# Substitutions in a minibinder against a molybdopterin synthase subunit

The target was the molybdopterin synthase sulfur carrier subunit from Planctomycetaceae.

Target sequence: MVNVHPELRPFQRPSAMPAPDSIRPVPVDVQLFALAKELTGQALIQVAVTGEPVTIGSLRKSLVLQFPQLAPLEKRLLFAVGTQYATDDTVIDGRQSVACFPPVSGG

Starting minibinder, 74 residues: SDRLVKLLLKLIKEDPDDIGLAIYVLEMVKGNKKKAKKVAKEYKKALKKSKLSPRRKRYLLRKVNKELKKIMAQ

Here is the predicted structure of the unmutated complex.
Amino acid sequence: MVNVHPELRPFQRPSAMPAPDSIRPVPVDVQLFALAKELTGQALIQVAVTGEPVTIGSLRKSLVLQFPQLAPLEKRLLFAVGTQYATDDTVIDGRQSVACFPPVSGG
Amino acid sequence: SDRLVKLLLKLIKEDPDDIGLAIYVLEMVKGNKKKAKKVAKEYKKALKKSKLSPRRKRYLLRKVNKELKKIMAQ
């Protein structure tokens, strides 16, 4: 399984074509629930995620970078793609619905 | 999946004020009316036990019942 670490888009000039080693961020819509929603103050967010491929693991890291309030929960956040539980290896392409939940109890 | 539904029901019990989560779970199981009734029943049970105001509980009950009614009419 490919484990590609996402890179946040740095201050780079806009381009329709990526540079040789650059990765275009994929906008991923994420619905936040419960404590995750409360900590960010938002129920629906868009996260720019990099990776080849973009995975839930990449999303997890980018989400916490974009919303540092989630940092204490990072490793315990739970994700679903469509109706199925997702692991960090789950590949996403920005077209699927993604939901994010806090850990159960003690989060 | 049934595993995800069980997990999310635990979250509903911890935060019944999050009506969006309750509705999300109902939408997930809308193809199975028996599961939808069960989810709504578990949510209402958690809501009854919660420390939310009576006014908030009534509002949340109306919202979940409206969603369940839509599912049952399908």
């Amino acid at each position: 399984m490919v484990n590609v670490h996402p890179e946040l888009r740095p201050f780079q000039r806009p381009s329709a074509m990526p540079a040789p080693d650059s990765i275009r961020p994929v906008p991923v819509d994420v619905q936040l629930f419960a404590l995750a929603k409360e900590l960010t103050g938002q129920a629906l967010i868009q996260v720019a995620v990099t990776g080849e491929p973009v995975t839930i693991g990449s999303l997890r890291k980018s989400l916490v970078l974009q919303f540092p309030q989630l940092a204490p929960l990072e490793k315990r956040l739970l994700f679903a793609v469509g109706t199925q539980y997702a692991t960090d290896d789950t590949v996403i392409d920005g077209r699927q619905s993604v939901a994010c939940f806090p850990p159960v109890s003690g989060g | 999946s049934d595993r995800l539904v069980k997990l999310l029901l635990k979250l509903i019990k911890e935060d019944p004020d999050d009506i969006g989560l309750a509705i999300y779970v109902l939408e997930m199981v809308k193809g199975n009316k028996k599961k939808a009734k069960k989810v709504a029943k578990e949510y209402k049970k958690a809501l009854k036990k919660s420390k939310l105001s009576p006014r908030r509980k009534r509002y949340l009950l109306r919202k979940v019942n409206k969603e369940l009614k839509k599912i049952m009419a399908q």

All structures and effects on binding described here were predicted by computer, and none was measured.

## The binder's loop beside target Lys37

The first mutant changed binder Asp18 to Tyr. In the starting design, this loop aspartate formed a salt bridge with target Lys37 and a hydrogen bond to the backbone of target Ala34. Predicted binding was greatly reduced, and the starting design remained the running best. The mutant could not be placed reliably on the target. Tyrosine is bulky and uncharged, so it probably could not replace the compact carboxylate in either interaction.

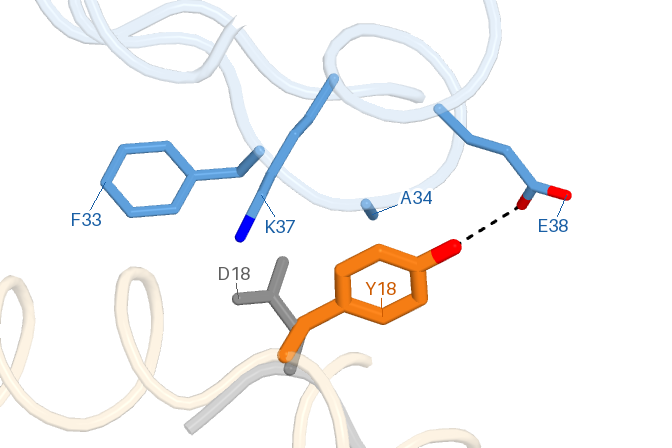
Binder Asp18 to Tyr, with the old side chain in gray, the new one in orange, and target Phe33, Ala34, Lys37 and Glu38 in blue. In every panel, a dashed line is a polar contact in that particular model; the text goes by what most predictions agree on, which may be fewer bonds.

Binder Asp18 to Ser put a small polar residue in place of the same partner of target Ala34 and Lys37. This mutant was predicted to bind far more weakly and was set aside. Its position on the target was also uncertain. Since serine is small, bulk alone could not explain both results, which pointed to the missing carboxylate.

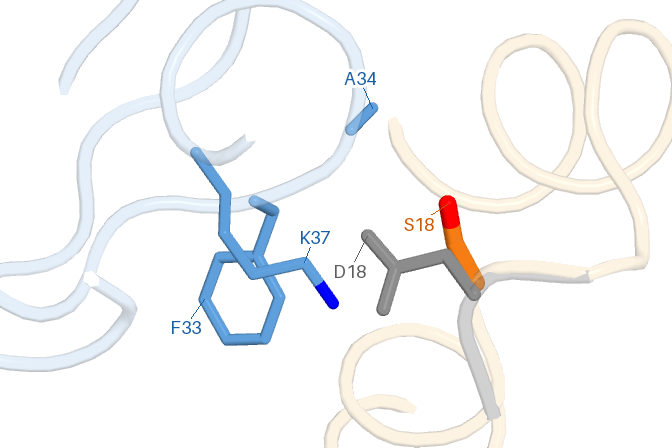
Binder Asp18 to Ser, overlaid on the earlier design's pose, beside target Phe33, Ala34 and Lys37.

## The first helix against the target's strands

Binder Leu8 to Gly removed a side chain in the first helix that rested on target Phe101. Predicted affinity decreased, so leucine was kept. Gly8 made no lasting contact, and the surrounding interface shifted: binder Leu4 and Leu7 reached target Phe101, and binder Leu11 reached target Ala34. Meanwhile, binder Ser1, Leu7 and Lys10 lost their contacts with target Thr83, Leu78 and Val104, respectively. The new packing apparently did not make up for the missing leucine, and glycine may also have loosened the helix.

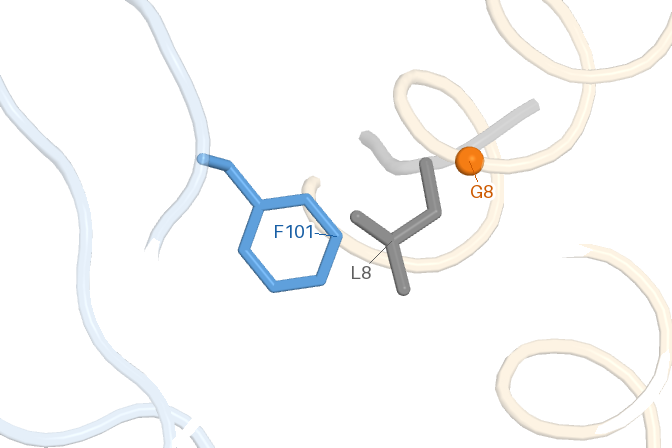
Binder Leu8 to Gly, next to target Phe101.

One helical turn earlier, binder Leu4 to Val shortened a side chain that only grazed target Ala80, Thr83, Gln84 and Tyr85. The substitution was expected to hurt binding badly and was dropped. No dependable bound arrangement emerged. Leucine's faint contacts did not explain so large an effect, although valine's shorter reach and poorer fit to helices could have contributed.

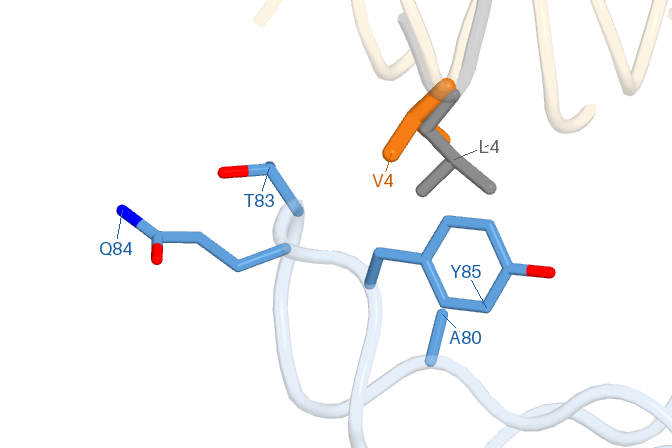
Binder Leu4 to Val, superimposed on the earlier design's pose, with target Ala80, Thr83, Gln84 and Tyr85.

Binder Leu4 to Phe offered an aromatic ring to the same lightly touched patch. The mutant was predicted to bind much more tightly and became the running best. Phe4 lay against target Ala80, Tyr85 and Phe101. Elsewhere, binder Tyr24 gained contact with target Thr83, while binder Ser1 lost its backbone hydrogen bond to that residue. The larger side chain probably filled a gap that leucine had left open, burying nonpolar surface against the target's aromatic rings.

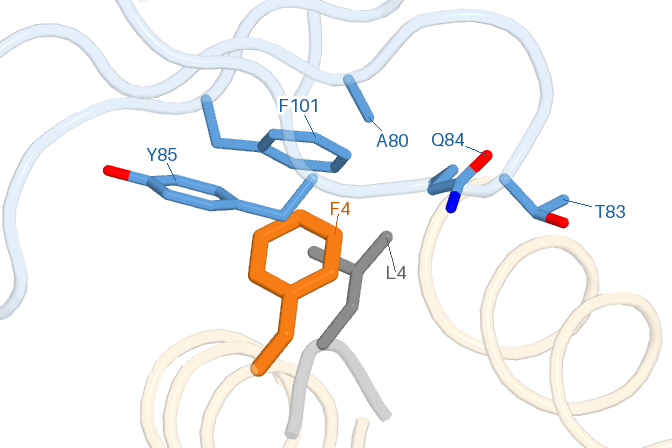
Binder Leu4 to Phe, among target Ala80, Thr83, Gln84, Tyr85 and Phe101.

## Target Phe101 and the tail beyond it

With Phe4 carried forward, the next mutant changed binder Glu14 to Tyr. The glutamate lay along Val104 and Ser105 in the target's C-terminal tail, hydrogen bonding to both the backbone and the side chain of that serine. Predicted binding was reduced, and glutamate stayed. Tyr14 found no stable partner on the target. A flexible side chain ending in a carboxylate seemed better suited than a rigid ring to the hydrogen bond donors of this tail.

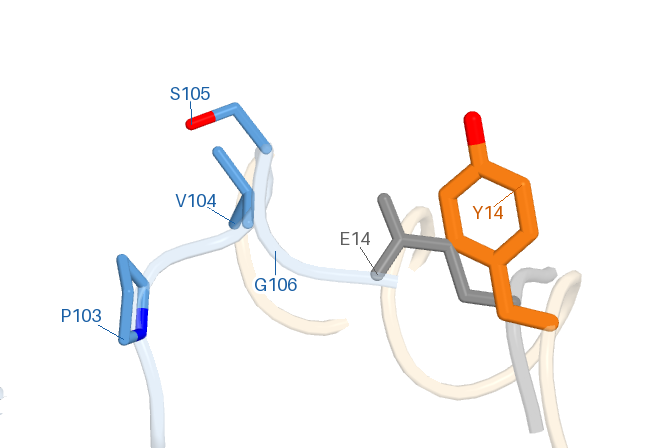
Binder Glu14 to Tyr, alongside target Pro103, Val104, Ser105 and Gly106.

Binder Leu11 to Phe enlarged a first-helix residue nestled against target Phe101, Pro102 and Val104. Predicted affinity decreased sharply, leaving the running best as it was. The modelled complex was too uncertain for new contacts to be assigned. Phenylalanine preserved the hydrophobic character, so the likely difficulty was the shape of its broad, flat ring.

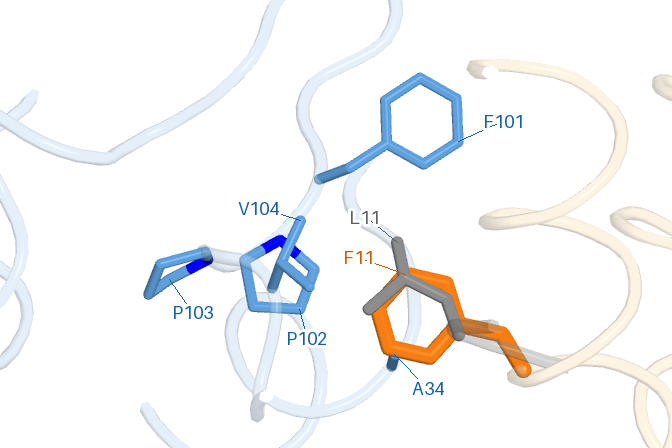
Binder Leu11 to Phe, with target Ala34, Phe101, Pro102, Pro103 and Val104.

Binder Leu8 to Val placed a shorter hydrophobic residue where leucine touched target Phe101. Compared with the Phe4 design, the mutant was predicted to bind much more weakly, and it was not kept. Val8 still touched target Phe101, and the only contact lost was between binder Glu14 and target Val104. That hardly accounted for the size of the drop. Valine and glycine both have less reach than leucine and are less favorable in a helix, which offered a possible common cause.

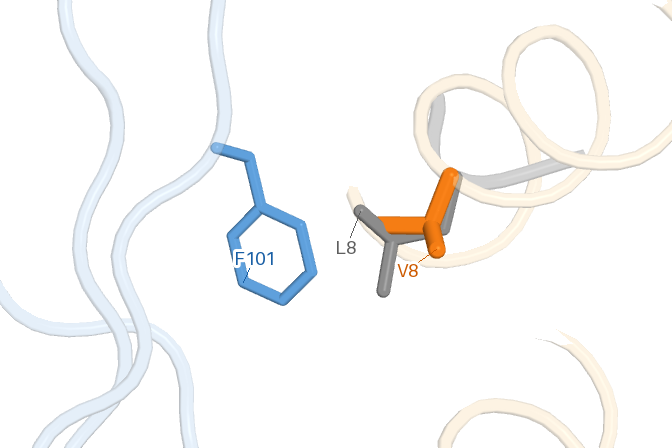
Binder Leu8 to Val, beside target Phe101.

Binder Leu11 to Asp introduced a negative charge where leucine met target Phe101, Pro102 and Val104. Predicted binding was severely reduced, and leucine was retained. The prediction gave no trustworthy placement for this binder. Aspartate probably gave up leucine's close nonpolar fit, and its charge would have been costly to bury among those residues.

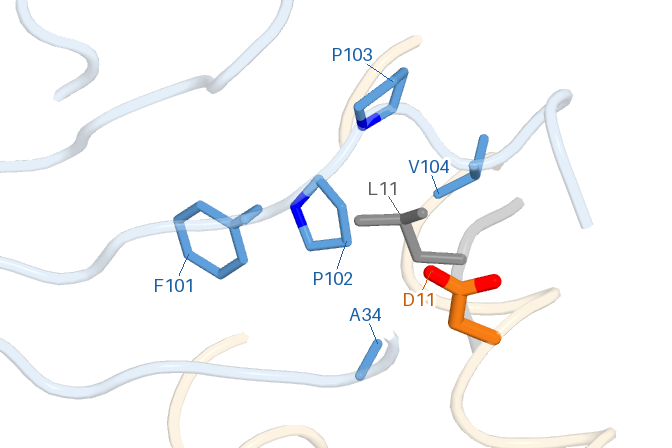
Binder Leu11 to Asp, shown with target Ala34 and the stretch from Phe101 to Val104.

## The second helix near target Phe33

Binder Gly20 to Ile added a branched side chain to the second helix, at a point that only brushed target Phe33. The substitution was expected to hurt binding and was not carried forward. Ile20 did settle against target Phe33, and binder Phe4 picked up target Leu78. However, binder Glu14 lost its packing with target Val104 and Ser105, along with its hydrogen bond to the Ser105 backbone. The added bulk may have shifted the binder, gaining contact in one place at a greater cost along the tail.

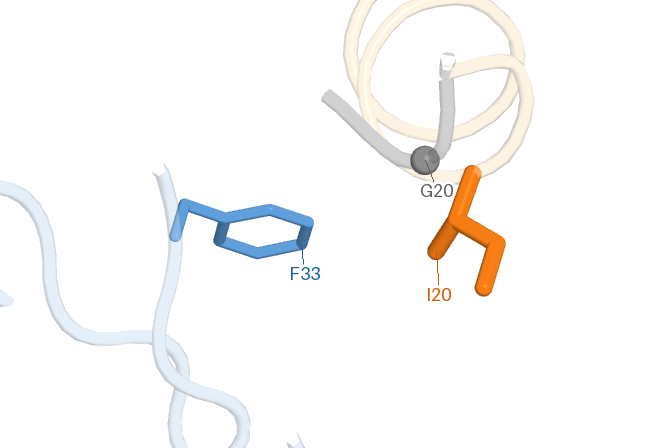
Binder Gly20 to Ile, near target Phe33.

## The first helix near target Val104

Binder Leu7 to Tyr replaced a residue whose only steady partner in the running best was target Val104. Predicted affinity increased, and this mutant, carrying both Phe4 and Tyr7, became the running best. Tyr7 lay against target Leu78, Pro103 and Val104 and formed hydrogen bonds to the backbone of target Pro102 and Val104. Tyrosine likely suited this site because its ring could cover nonpolar side chains while its hydroxyl met backbone groups left exposed in the loop.

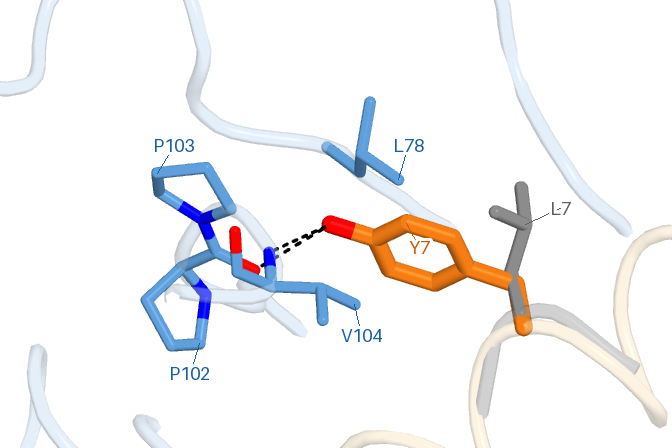
Binder Leu7 to Tyr, among target Leu78, Pro102, Pro103 and Val104.

## The binder's loop and fourth helix

On the Phe4 and Tyr7 background, binder Asp18 to Met put a flexible, neutral chain at the site that bonded to target Ala34 and Lys37. The mutant was predicted to bind far more weakly and was discarded. No convincing complex was obtained. Aromatic, small polar and flexible nonpolar replacements had now fared alike, supporting the inference that this position depended on its carboxylate.

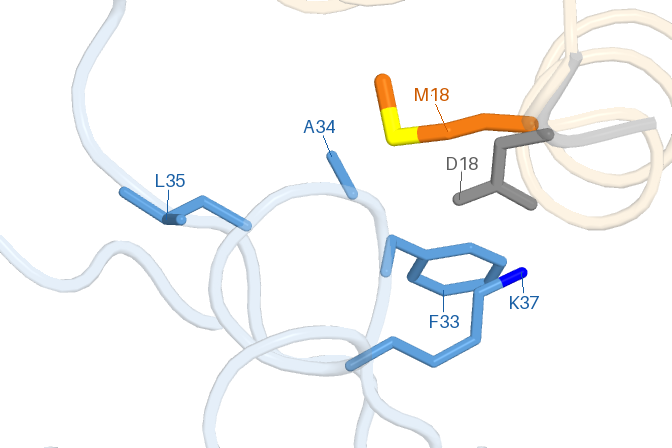
Binder Asp18 to Met, laid over the earlier design's pose, with target Phe33, Ala34, Leu35 and Lys37.

Binder Asn65 to Glu added a charge in the fourth helix, where asparagine had no persistent contact with the target. Predicted binding was essentially unchanged, and the running best kept asparagine. Glu65 did not engage the target either, so the position was probably too remote to matter.

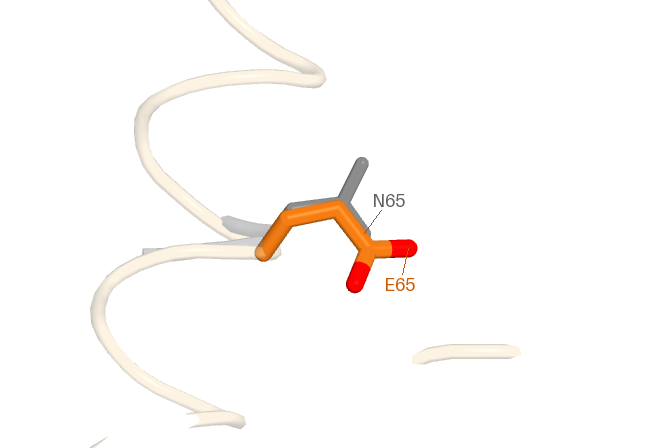
Binder Asn65 to Glu, with no target residue near enough to be drawn.

## Around target Phe33 and Phe101

Binder Tyr24 to Phe removed a hydroxyl from the second helix. The tyrosine contacted target Phe33, Thr83, Ala99 and Phe101 and hydrogen bonded to the backbone of target Gly82. Predicted affinity stayed about the same, and tyrosine was left in place. Phe24 kept all the packing partners without the hydrogen bond, suggesting that the ring supplied most of this residue's contribution.

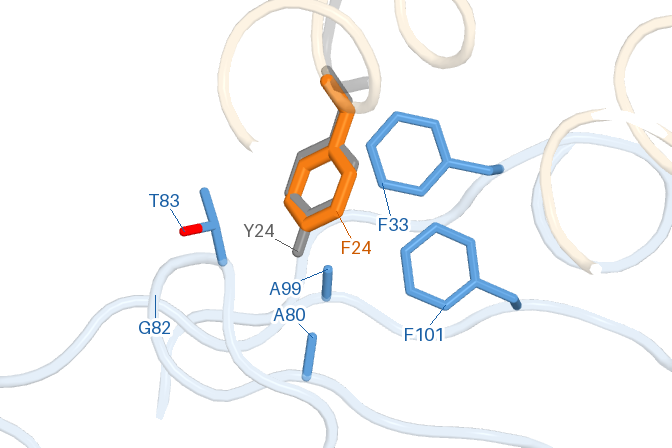
Binder Tyr24 to Phe, with target Phe33, Ala80, Gly82, Thr83, Ala99 and Phe101.

Binder Leu21 to Phe enlarged a second-helix residue that touched both target Phe33 and Phe101. Predicted binding was greatly reduced, so the substitution was not adopted. Phe21 still met both rings, but binder Leu11 lost target Phe101, binder Tyr24 lost target Thr83, and binder Asp18 lost its hydrogen bond to target Ala34. The larger ring may have acted as a wedge, keeping its own contacts while pushing neighboring residues away from theirs.

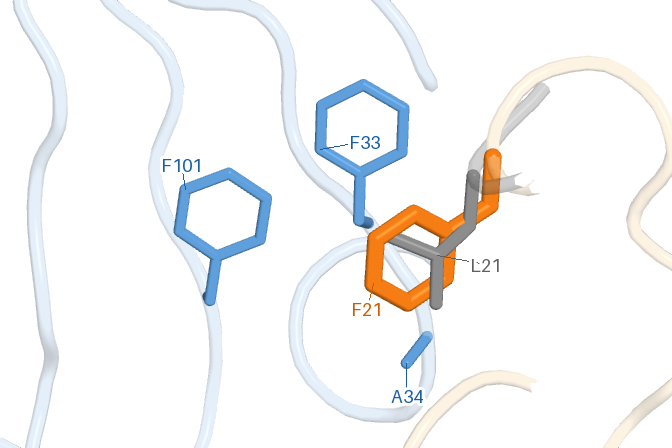
Binder Leu21 to Phe, next to target Phe33, Ala34 and Phe101.

Binder Leu11 to Met supplied an unbranched chain of similar size where leucine rested on target Phe101, Pro102 and Val104. Predicted affinity decreased steeply, and the running best stood. Met11 retained those partners and added target Ala34, so the contacts did not explain the loss. Together with the phenylalanine and aspartate results, this suggested a preference for leucine's particular shape.

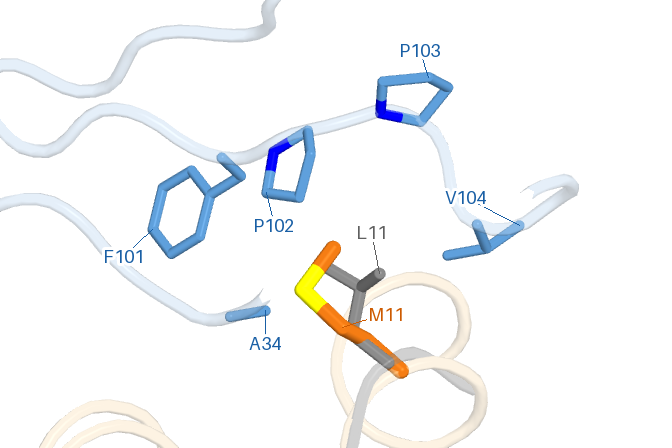
Binder Leu11 to Met, beside target Ala34, Phe101, Pro102, Pro103 and Val104.

## The whole interface

The best design overall combined binder Leu4 to Phe with Leu7 to Tyr and was predicted to bind much more tightly than the starting design. Its interface was modelled with confidence.

Final sequence: SDRFVKYLLKLIKEDPDDIGLAIYVLEMVKGNKKKAKKVAKEYKKALKKSKLSPRRKRYLLRKVNKELKKIMAQ

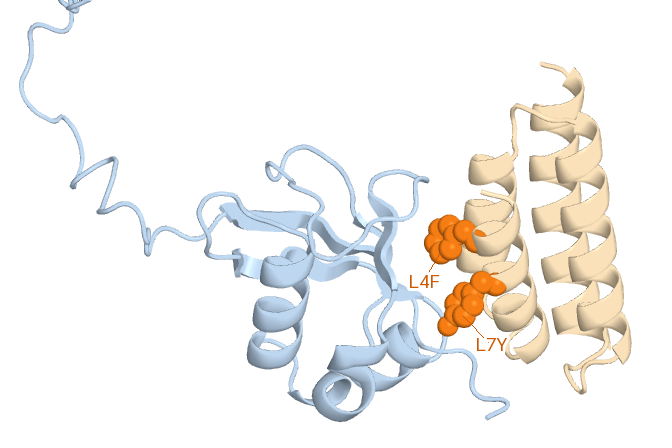
The final complex, with the target in pale blue, the binder in pale orange, and the substituted binder side chains Phe4 and Tyr7 as orange spheres.

The predictions favored a binder that covered target Phe101 and its neighbors with closely fitted hydrophobic side chains. Binder position 4 did best with phenylalanine, reaching target Ala80, Tyr85 and Phe101, and position 7 with tyrosine, which both packed against the target's tail and bonded to its backbone. Leucine was preferred to every alternative tried at binder positions 8, 11 and 21, while either tyrosine or phenylalanine served at position 24. Beside this patch, the predictions favored acidic residues: binder Asp18 facing target Lys37 and the Ala34 backbone, and binder Glu14 facing target Ser105.

The changes to avoid, by the same predictions, were removing those carboxylates, shortening binder residues 4 or 8, reshaping binder Leu11, and adding bulk at binder positions 20 or 21. Larger side chains were expected to help only where they added contacts while leaving the neighboring side-chain interactions intact.